The target is a putative phosphohydrolase from Caldisphaera.

Target sequence: MAELRSKGFPLIYAASDIHYPHYFKIFKDSLDRLNEEPCLFLFAGDIIDKGKVEGAKFVFESIVKRFNKTKIVATFGNDEWNETWDTLRNQYAYVDWIVDDYKVYLCDNTSIAVIGTPGALDKPTRWQLKNINNIEEIYNERIKKIRELIINTKKSYQRIILLSHYALSKLTLKGENPYSYGELYSSKMEKVILETRPDVAIHGHAHKGTAFAMLQNIPIYNVAIPLVKGVTKIKFSKTIETFL

Starting minibinder sequence: SDAELKERIRRMINKIMILAFDRGSEEIDDQLDQIIDEAKNSGNMSKQDVLDQLEQLLQEYQQ

Predicted complex (target, then binder):
């Protein structure tokens, strides 16, 4: 009985905050234990450490050596420094790097839009405030863009994934210092999720938080390897609202 | 009331998804999907029947 219902659900894994090489062994060991090739492998940023772009090679090759049909999809985190983004896109062109945009994938006859973003913070970091003019305006415009992307992709595709580096709900921040929440997530982005209702939201960044929570029937995954100690299998929202 | 049953069902689905994640259990997730599919497709289940099955599933695995 269960095997027929599981058959047709897309197999999707996610991870983040590998900070190669620091958490690579944990990532690699978990990856090696997977028994089935996923359709998508999603990265919520901080694949590398401190702008060291060559580290991403080891992470991506660990997937490619085992899985030849899997599409690797990523957004950027803090340690993918902005000046390295073009280098990362060029050196790893077989990875779909998504920044405040989306791409569509067909997995087991299911159309899936993956919306990727570095994310936003309620409290920009001290470095961001000092070094990025108009960072608060940039975050506000990003949040507006992500809202539009979710609304528009829901018109055309069966499943919508929001992939962000920064956290997406205070529910997955339980375990972090509450005074630090605004430095880890955006409450405005959480409100966008509640209002537009993607089928799942995935983030990293919060290494001391909680790996999984339900935000009004929307699954929120924190996939940071330092927290989860392995790759995360992604499941979409389960709803019977048309019945209820 | 009907609205109260709907909200209890929603909360129970959330609890079971959290349990399935915490256990790493495809079996719990598949059984949850089975209950949802039956509720959507058969027309034989009341809201109380759905809630009873969800409660039974949760009880079975909360050891």
């Amino acid at each position: 009985m269960a095997e027929l219902r599981s058959k047709g659900f897309p197999l999707i894994y996610a991870a983040s905050d590998i900070h190669y090489p620091h958490y690579f062994k944990i990532f690699k060991d978990s990856l090696d234990r997977l028994n089935e090739e996923p359709c998508l492998f999603l990265f919520a940023g901080d694949i590398i450490d401190k702008g060291k772009v060559e580290g991403a090679k080891f992470v991506f090759e660990s997937i490619v050596k085992r899985f030849n049909k899997t599409k690797i999809v990523a957004t950027f985190g803090n340690d993918e420094w902005n000046e390295t983004w073009d280098t990362l896109r060029n050196q790893y062109a077989y990875v779909d790097w998504i920044v405040d945009d989306y791409k569509v994938y067909l997995c087991d006859n299911t159309s899936i839009a993956v919306i990727g973003t570095p994310g936003a913070l309620d409290k920009p970091t001290r470095w961001q405030l000092k070094n990025i003019n108009n960072i608060e305006e940039i975050y506000n415009e990003r949040i507006k863009k992500i809202r539009e992307l979710i609304i528009n992709t829901k018109k055309s595709y069966q499943r919508i994934i929001l992939l962000s580096h920064y956290a997406l709900s205070k529910l997955t921040l339980k375990g972090e210092n509450p005074y630090s929440y605004g430095e880890l997530y955006s409450s405005k982005m959480e409100k966008v999720i509640l209002e537009t209702r993607p089928d799942v939201a995935i983030h990293g960044h919060a290494h001391k938080g909680t790996a999984f929570a339900m935000l009004q029937n929307i699954p929120i995954y924190n996939v940071a390897i330092p927290l989860v100690k392995g790759v995360t299998k992604i499941k979409f929202s389960k709803t019977i609202e048309t019945f209820l | 009331s009907d609205a109260e049953l709907k909200e209890r069902i929603r909360r129970m689905i959330n609890k079971i998804m959290i349990l399935a994640f915490d256990r790493g259990s495809e079996e719990i997730d598949d059984q949850l999907d089975q209950i949802i599919d039956e509720a959507k497709n058969s027309g034989n289940m009341s809201k109380q029947d759905v809630l009873d099955q969800l409660e039974q599933l949760l009880q079975e695995y909360q050891q």

All structures and outcomes here are computed predictions, and none has been measured.

## Candidate 1

Binder Met17, which lies in helix 1 against target Phe212, Met214 and Lys238, changes to Trp. With this edit, predicted binding goes down. The indole keeps those neighbors and also reaches target Pro219 and Lys235 through Ser237. The contacts do not explain the loss, although a rigid ring may fit less comfortably than flexible Met.

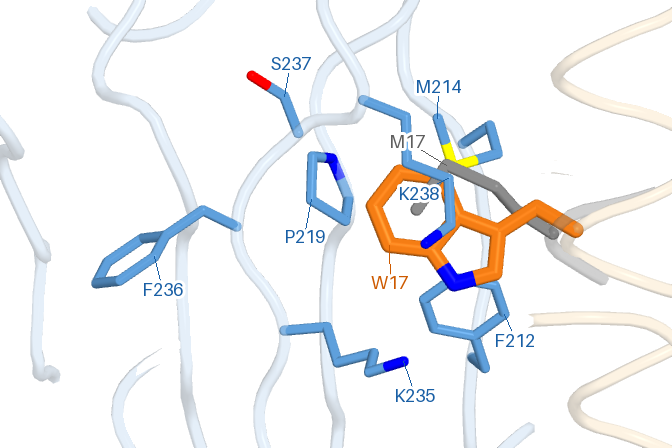
Met17 to Trp beside target Phe212, Met214 and Lys238, with the old side chain gray, the new one orange and target residues blue. These views use one predicted model apiece and draw its polar contacts as dashes; the text counts only contacts that most of the models share.

## Candidate 2

The edits are Ile13 to Phe, Glu26 to Asp and Met45 to Val. In the parent sequence, Ile13 touches target Ile240, Glu26 pairs with target Lys233 and Lys235, and Met45 grazes target Phe243. For this variant, the computed affinity declines. Phe13 spreads to target Met214 and Asn217, while Asp26 and Val45 keep their partners. The binder shifts, and its Met17 and Asp29 lose contact with target Lys238. The larger ring may cause the shift, but it is not tested alone.

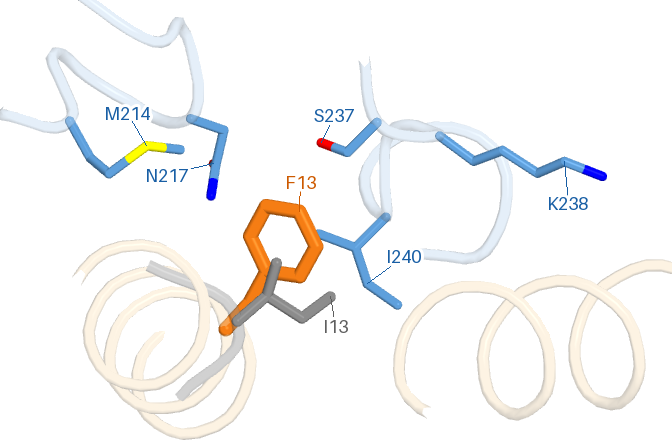
Ile13 to Phe, with target Met214, Asn217 and Ile240.

## Candidate 3

Binder Asn14 changes to Asp. From helix 1, the original amide rests against target Met214 and hydrogen-bonds to target Asn217. By the model's reckoning, the variant is a stronger binder than the parent sequence. Asp14 keeps both interactions and adds a hydrogen bond to the backbone of Asn217. A carboxylate accepts hydrogen bonds through either oxygen, which probably suits the donors of this target loop. This candidate becomes the parent sequence.

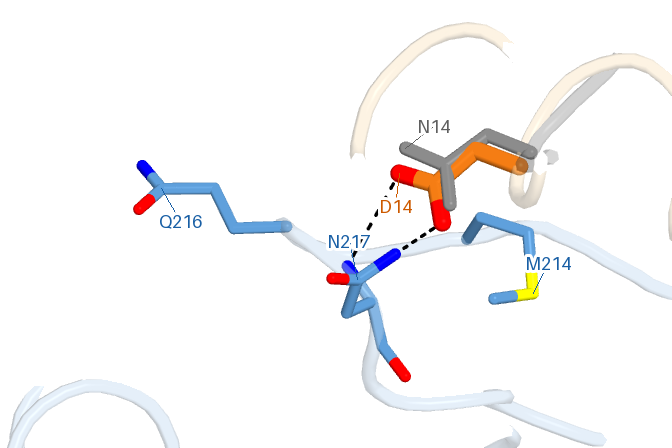
Asn14 to Asp, with target Met214, Gln216 and Asn217.

## Candidate 4

Helix 2 receives Asp29 to Pro, Ala39 to Glu and Lys40 to Met. Asp29 forms salt bridges with target Lys235 and Lys238, Ala39 meets target Ile240 and Phe243, and Lys40 brushes target Thr239 and Thr242. The predicted verdict is a severely impaired binder. Glu39 and Met40 both touch Phe243, but the binder moves and Pro29 cannot form the salt bridges. Proline also disrupts helices, making it the likeliest, though unproven, cause.

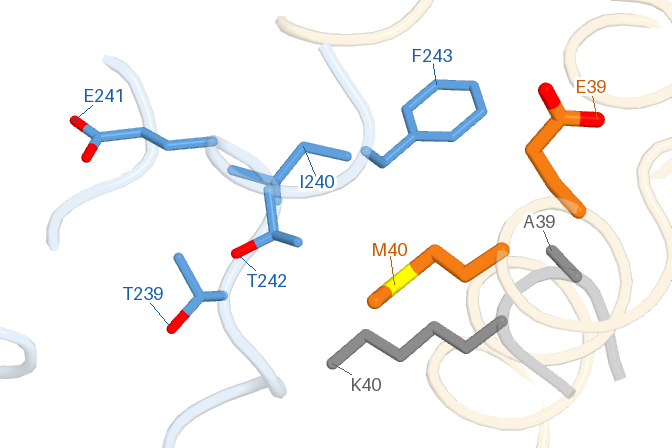
Lys40 to Met and Ala39 to Glu, with target Thr239 through Phe243.

## Candidate 5

Binder Glu26, paired from helix 2 with target Lys233 and Lys235, changes to Asp. The expectation is that this leaves binding about unchanged. Both salt bridges survive, suggesting that charge matters more here than length. The parent sequence keeps Glu26.

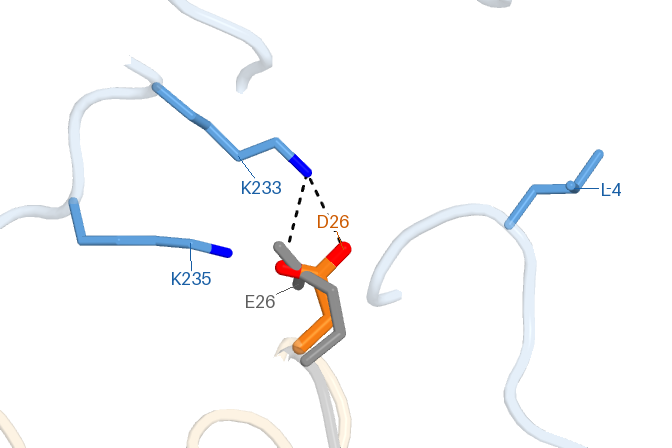
Glu26 to Asp, with target Lys233 and Lys235.

## Candidate 6

The edits are Asp14 to Phe, Asp33 to Leu and Lys47 to Tyr. Asp14 hydrogen-bonds to target Asn217, Asp33 touches target Phe9 and pairs with target Lys238, and Lys47 has no lasting partner. Predicted binding goes down sharply. The model cannot place this binder reliably, so its contacts are unknown. Removing polar anchors from both helix 1 and helix 2 is a plausible cause.

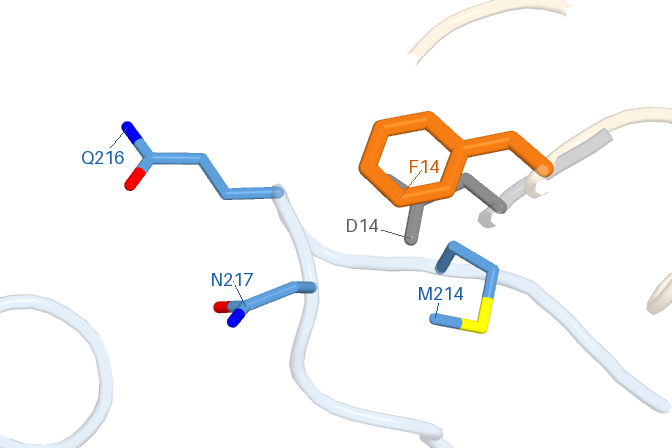
Asp14 to Phe, with target Met214, Gln216 and Asn217.

## Candidate 7

This candidate combines Asp29 to Glu, Leu32 to Asn and Lys47 to Trp. Asp29 bridges target Lys235 and Lys238, Leu32 leans on that same Lys238, and Lys47 makes no consistent contact. The modelled affinity declines steeply. Trp47 finds target Ile240 and Phe243, but the binder shifts. Target Lys238 loses its packing with binder positions 17 and 32 and its salt bridges with positions 29 and 33. Disturbing the surroundings of this lysine probably costs more than the new aromatic contacts return.

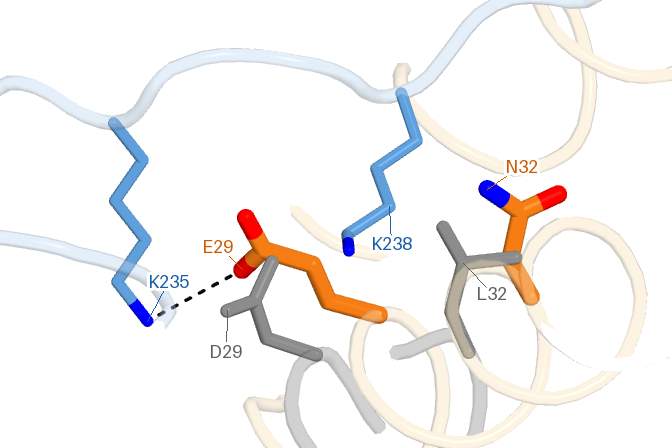
Asp29 to Glu and Leu32 to Asn, with target Lys235 and Lys238.

## Candidate 8

The edits are Ile18 to Met, Glu26 to Phe and Leu32 to Met. Ile18 sits on target Phe212 and Met214, Glu26 pairs with target Lys233 and Lys235, and Leu32 touches target Lys238. The model rates this a far weaker binder than the parent sequence. Both methionines retain the old partners. Phe26 lies against the lysines without balancing their charge, and binder Ile13 and Ile36 leave target Ile240. Either loss could contribute.

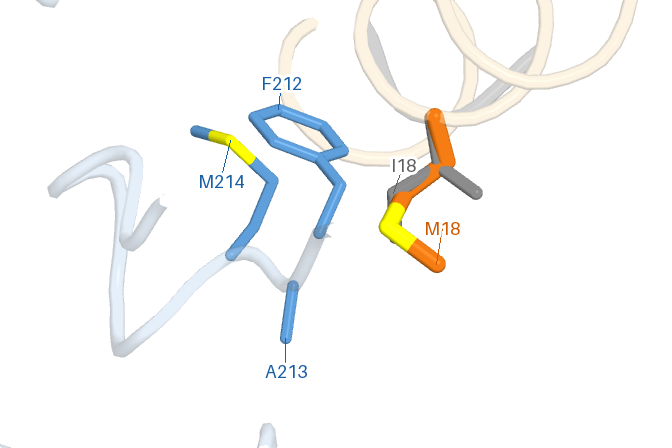
Ile18 to Met, with target Phe212, Ala213 and Met214.

## Candidate 9

Ile13 to Val and Ile18 to Val accompany Glu26 to Arg. The isoleucines cover target Ile240, Phe212 and Met214, while Glu26 pairs with target Lys233 and Lys235. The computed verdict is an impaired binder. Val13 trades Ile240 for target Lys238, Val18 loses Met214, and Arg26 finds no stable partner. Reduced hydrophobic packing and charge repulsion are both reasonable explanations.

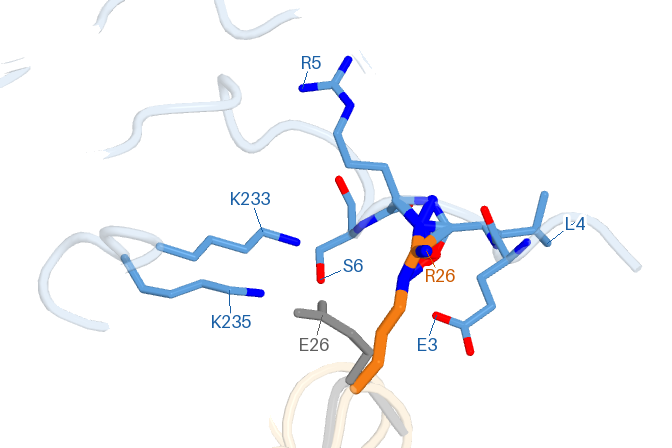
Glu26 to Arg, with target Glu3, Lys233 and Lys235.

## Candidate 10

Binder Asp14, which touches target Met214 and hydrogen-bonds to target Asn217, changes to Val. The prediction is that this weakens binding. Val14 touches both residues, but its side chain cannot hydrogen-bond, and binder Glu26 also loses its bridge to target Lys235. Position 14 appears to need polar bonding as well as contact.

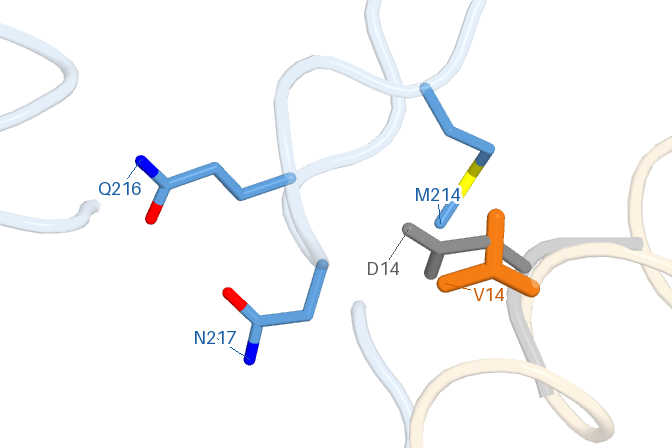
Asp14 to Val, with target Met214, Gln216 and Asn217.

## Candidate 11

Binder Val50, resting on target Phe243 from helix 3, changes to Leu. Predicted binding stays roughly level. Leu50 additionally reaches target Ile240, so there seems to be room for a larger side chain but little reward. The edit is not kept.

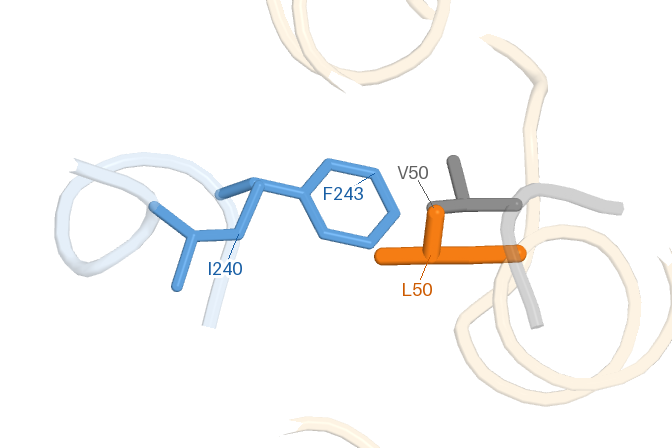
Val50 to Leu, with target Ile240 and Phe243.

## Candidate 12

Binder Asp30, a helix 2 residue that only skims target Ser6, changes to Tyr. For this variant, the computed affinity holds steady. The ring settles against target Leu4, a contact that may be too peripheral to matter. Asp30 stays.

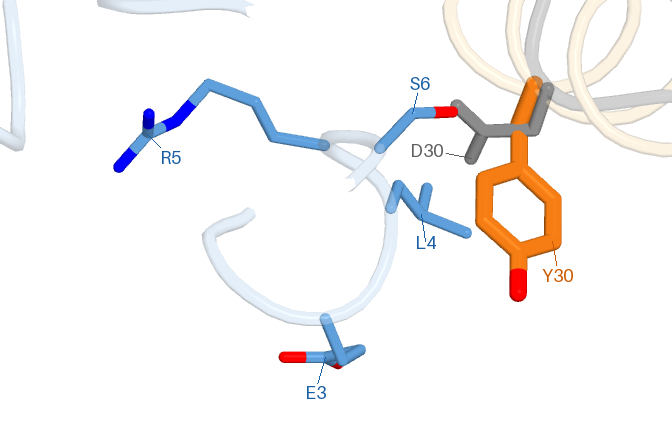
Asp30 to Tyr, with target Leu4 and Ser6.

## Candidate 13

Binder Ser46, a loop residue without a regular target partner, changes to Asn. By the model's reckoning, the variant binds about as well as the parent sequence. Asn46 does not engage the target either, which likely explains the result. Ser46 is retained.

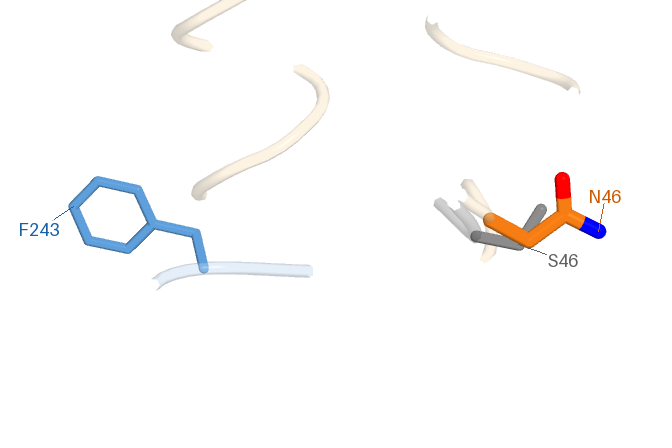
Ser46 to Asn, with target Phe243.

## Candidate 14

The edits, one in each helix, are Glu7 to Ala, Ile36 to Val and Leu58 to Tyr. Only Ile36 consistently touches the target, at Lys238 and Ile240. The predicted verdict is an improved binder. Val36 keeps Ile240 and releases Lys238, which now packs against binder Asp33, while binder Ile9 gains target Leu244. The smaller valine may let its neighbors settle closer. Ala7 and Tyr58 remain off the interface but could act through the fold, since alanine favors helices, so no single edit earns the credit. All three pass into the parent sequence.

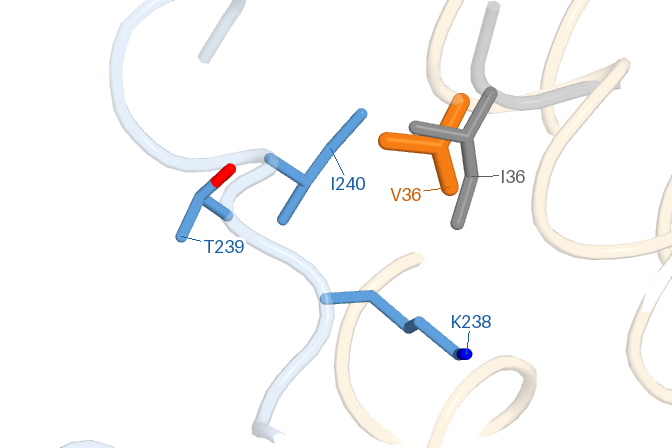
Ile36 to Val, with target Lys238, Thr239 and Ile240.

## Candidate 15

This candidate carries Asp14 to Asn, Ile18 to Glu and Val36 to Ile. Asp14 bonds to target Asn217, Ile18 covers target Phe212 and Met214, and Val36 touches target Ile240. These edits are expected to weaken binding greatly. Asn14 loses the bond to the Asn217 backbone, and Ile36 returns to target Lys238. Glu18 gains a hydrogen bond to the Met214 backbone but puts a charge on a hydrophobic patch. The cost of stripping water from that charge may add to the cost of undoing earlier edits.

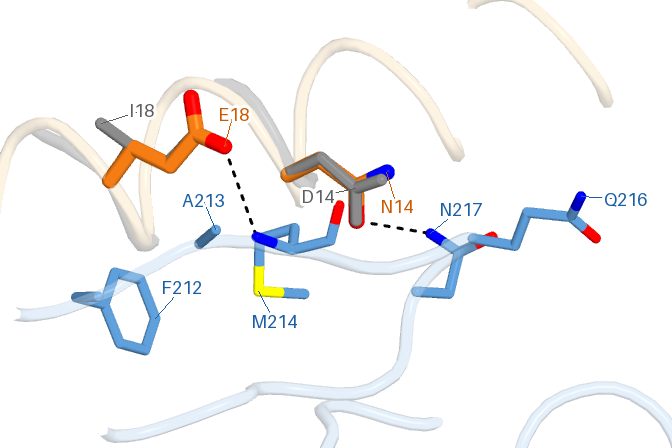
Asp14 to Asn and Ile18 to Glu, with target Phe212, Met214 and Asn217.

## Candidate 16

The edits are Phe21 to Tyr, Asp33 to Trp and Met45 to Tyr. Phe21 nestles against target Ala211, Phe212 and Tyr221, Asp33 pairs with target Lys238, and Met45 grazes target Phe243. Modelled binding goes down. Tyr21 keeps the same neighbors, and Tyr45 packs against Phe243 and bonds to its backbone. Trp33 touches target Phe9 and Lys238 but gives up the salt bridge, a loss that may outweigh the added packing.

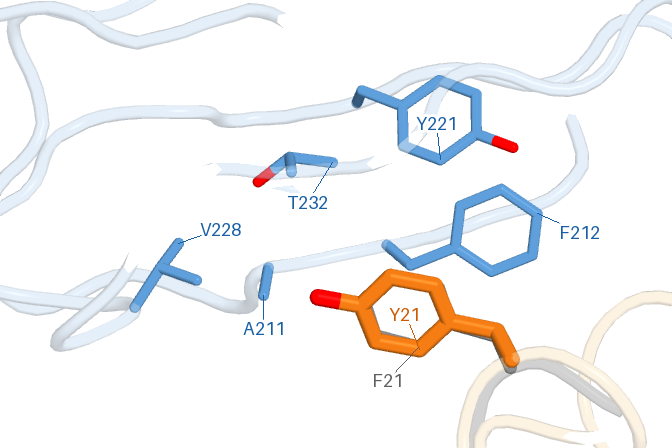
Phe21 to Tyr, with target Ala211, Phe212 and Tyr221.

## Candidate 17

Glu26 to Asp recurs in the current parent sequence, where Glu26 contacts target Glu3 as well as Lys233 and Lys235. The predicted affinity holds about steady. Asp26 loses Glu3 but retains the salt bridges, again suggesting that charge is what counts. The edit is not adopted.

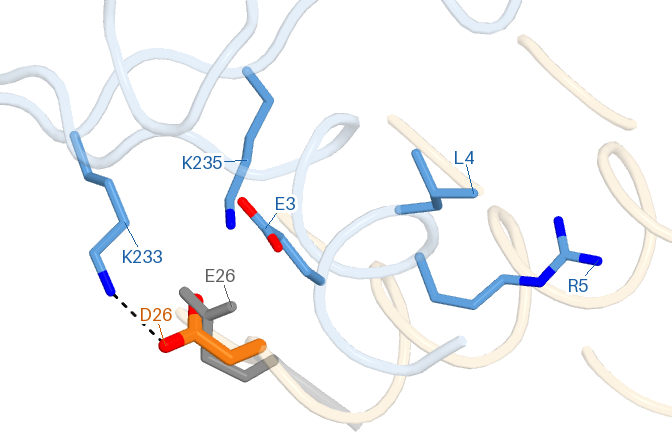
Glu26 to Asp, with target Glu3, Lys233 and Lys235.

## The final design

Candidate 14 is the best overall and is predicted to bind far better than the starting design. It carries Glu7 to Ala, Asn14 to Asp, Ile36 to Val and Leu58 to Tyr.

Final sequence: SDAELKARIRRMIDKIMILAFDRGSEEIDDQLDQIVDEAKNSGNMSKQDVLDQLEQLYQEYQQ

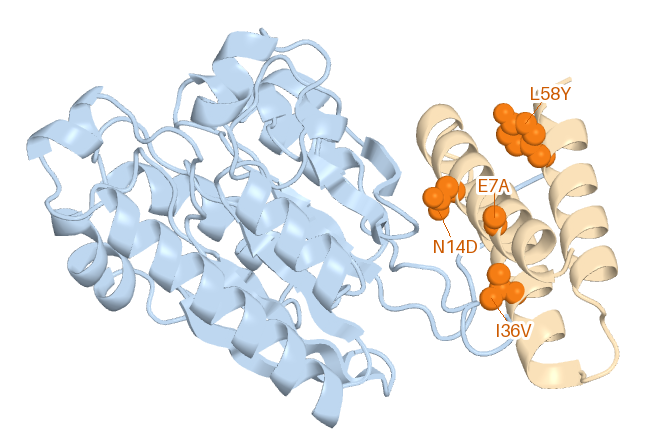
The final complex, with the target pale blue, the binder pale orange and side chains that differ from the start as orange spheres.

On helix 1, the predictions favor a hydrophobic face of Met17, Ile18 and Phe21 over the target strands bearing Phe212, Met214 and Tyr221. Beside it, Asp14 bonds to the side chain and backbone of target Asn217 and outperforms both Asn and Val in single-edit comparisons.

On helix 2, they favor acids at positions 26, 29 and 33 facing target Lys233, Lys235 and Lys238, with Leu32 against Lys238. Either Glu or Asp serves at position 26. Modest hydrophobic side chains at binder positions 13, 36, 39 and 50 cover target Ile240 and Phe243.

The predictions disfavor Trp at position 17. Less certainly, because the edits come in groups, they also disfavor removing the lysine-facing acids, placing proline in helix 2, or putting polar side chains at positions 18 and 32. Extra contacts from larger side chains bring no predicted gain by themselves, and this target appears to reward matched charges and hydrogen bonds around a close hydrophobic fit.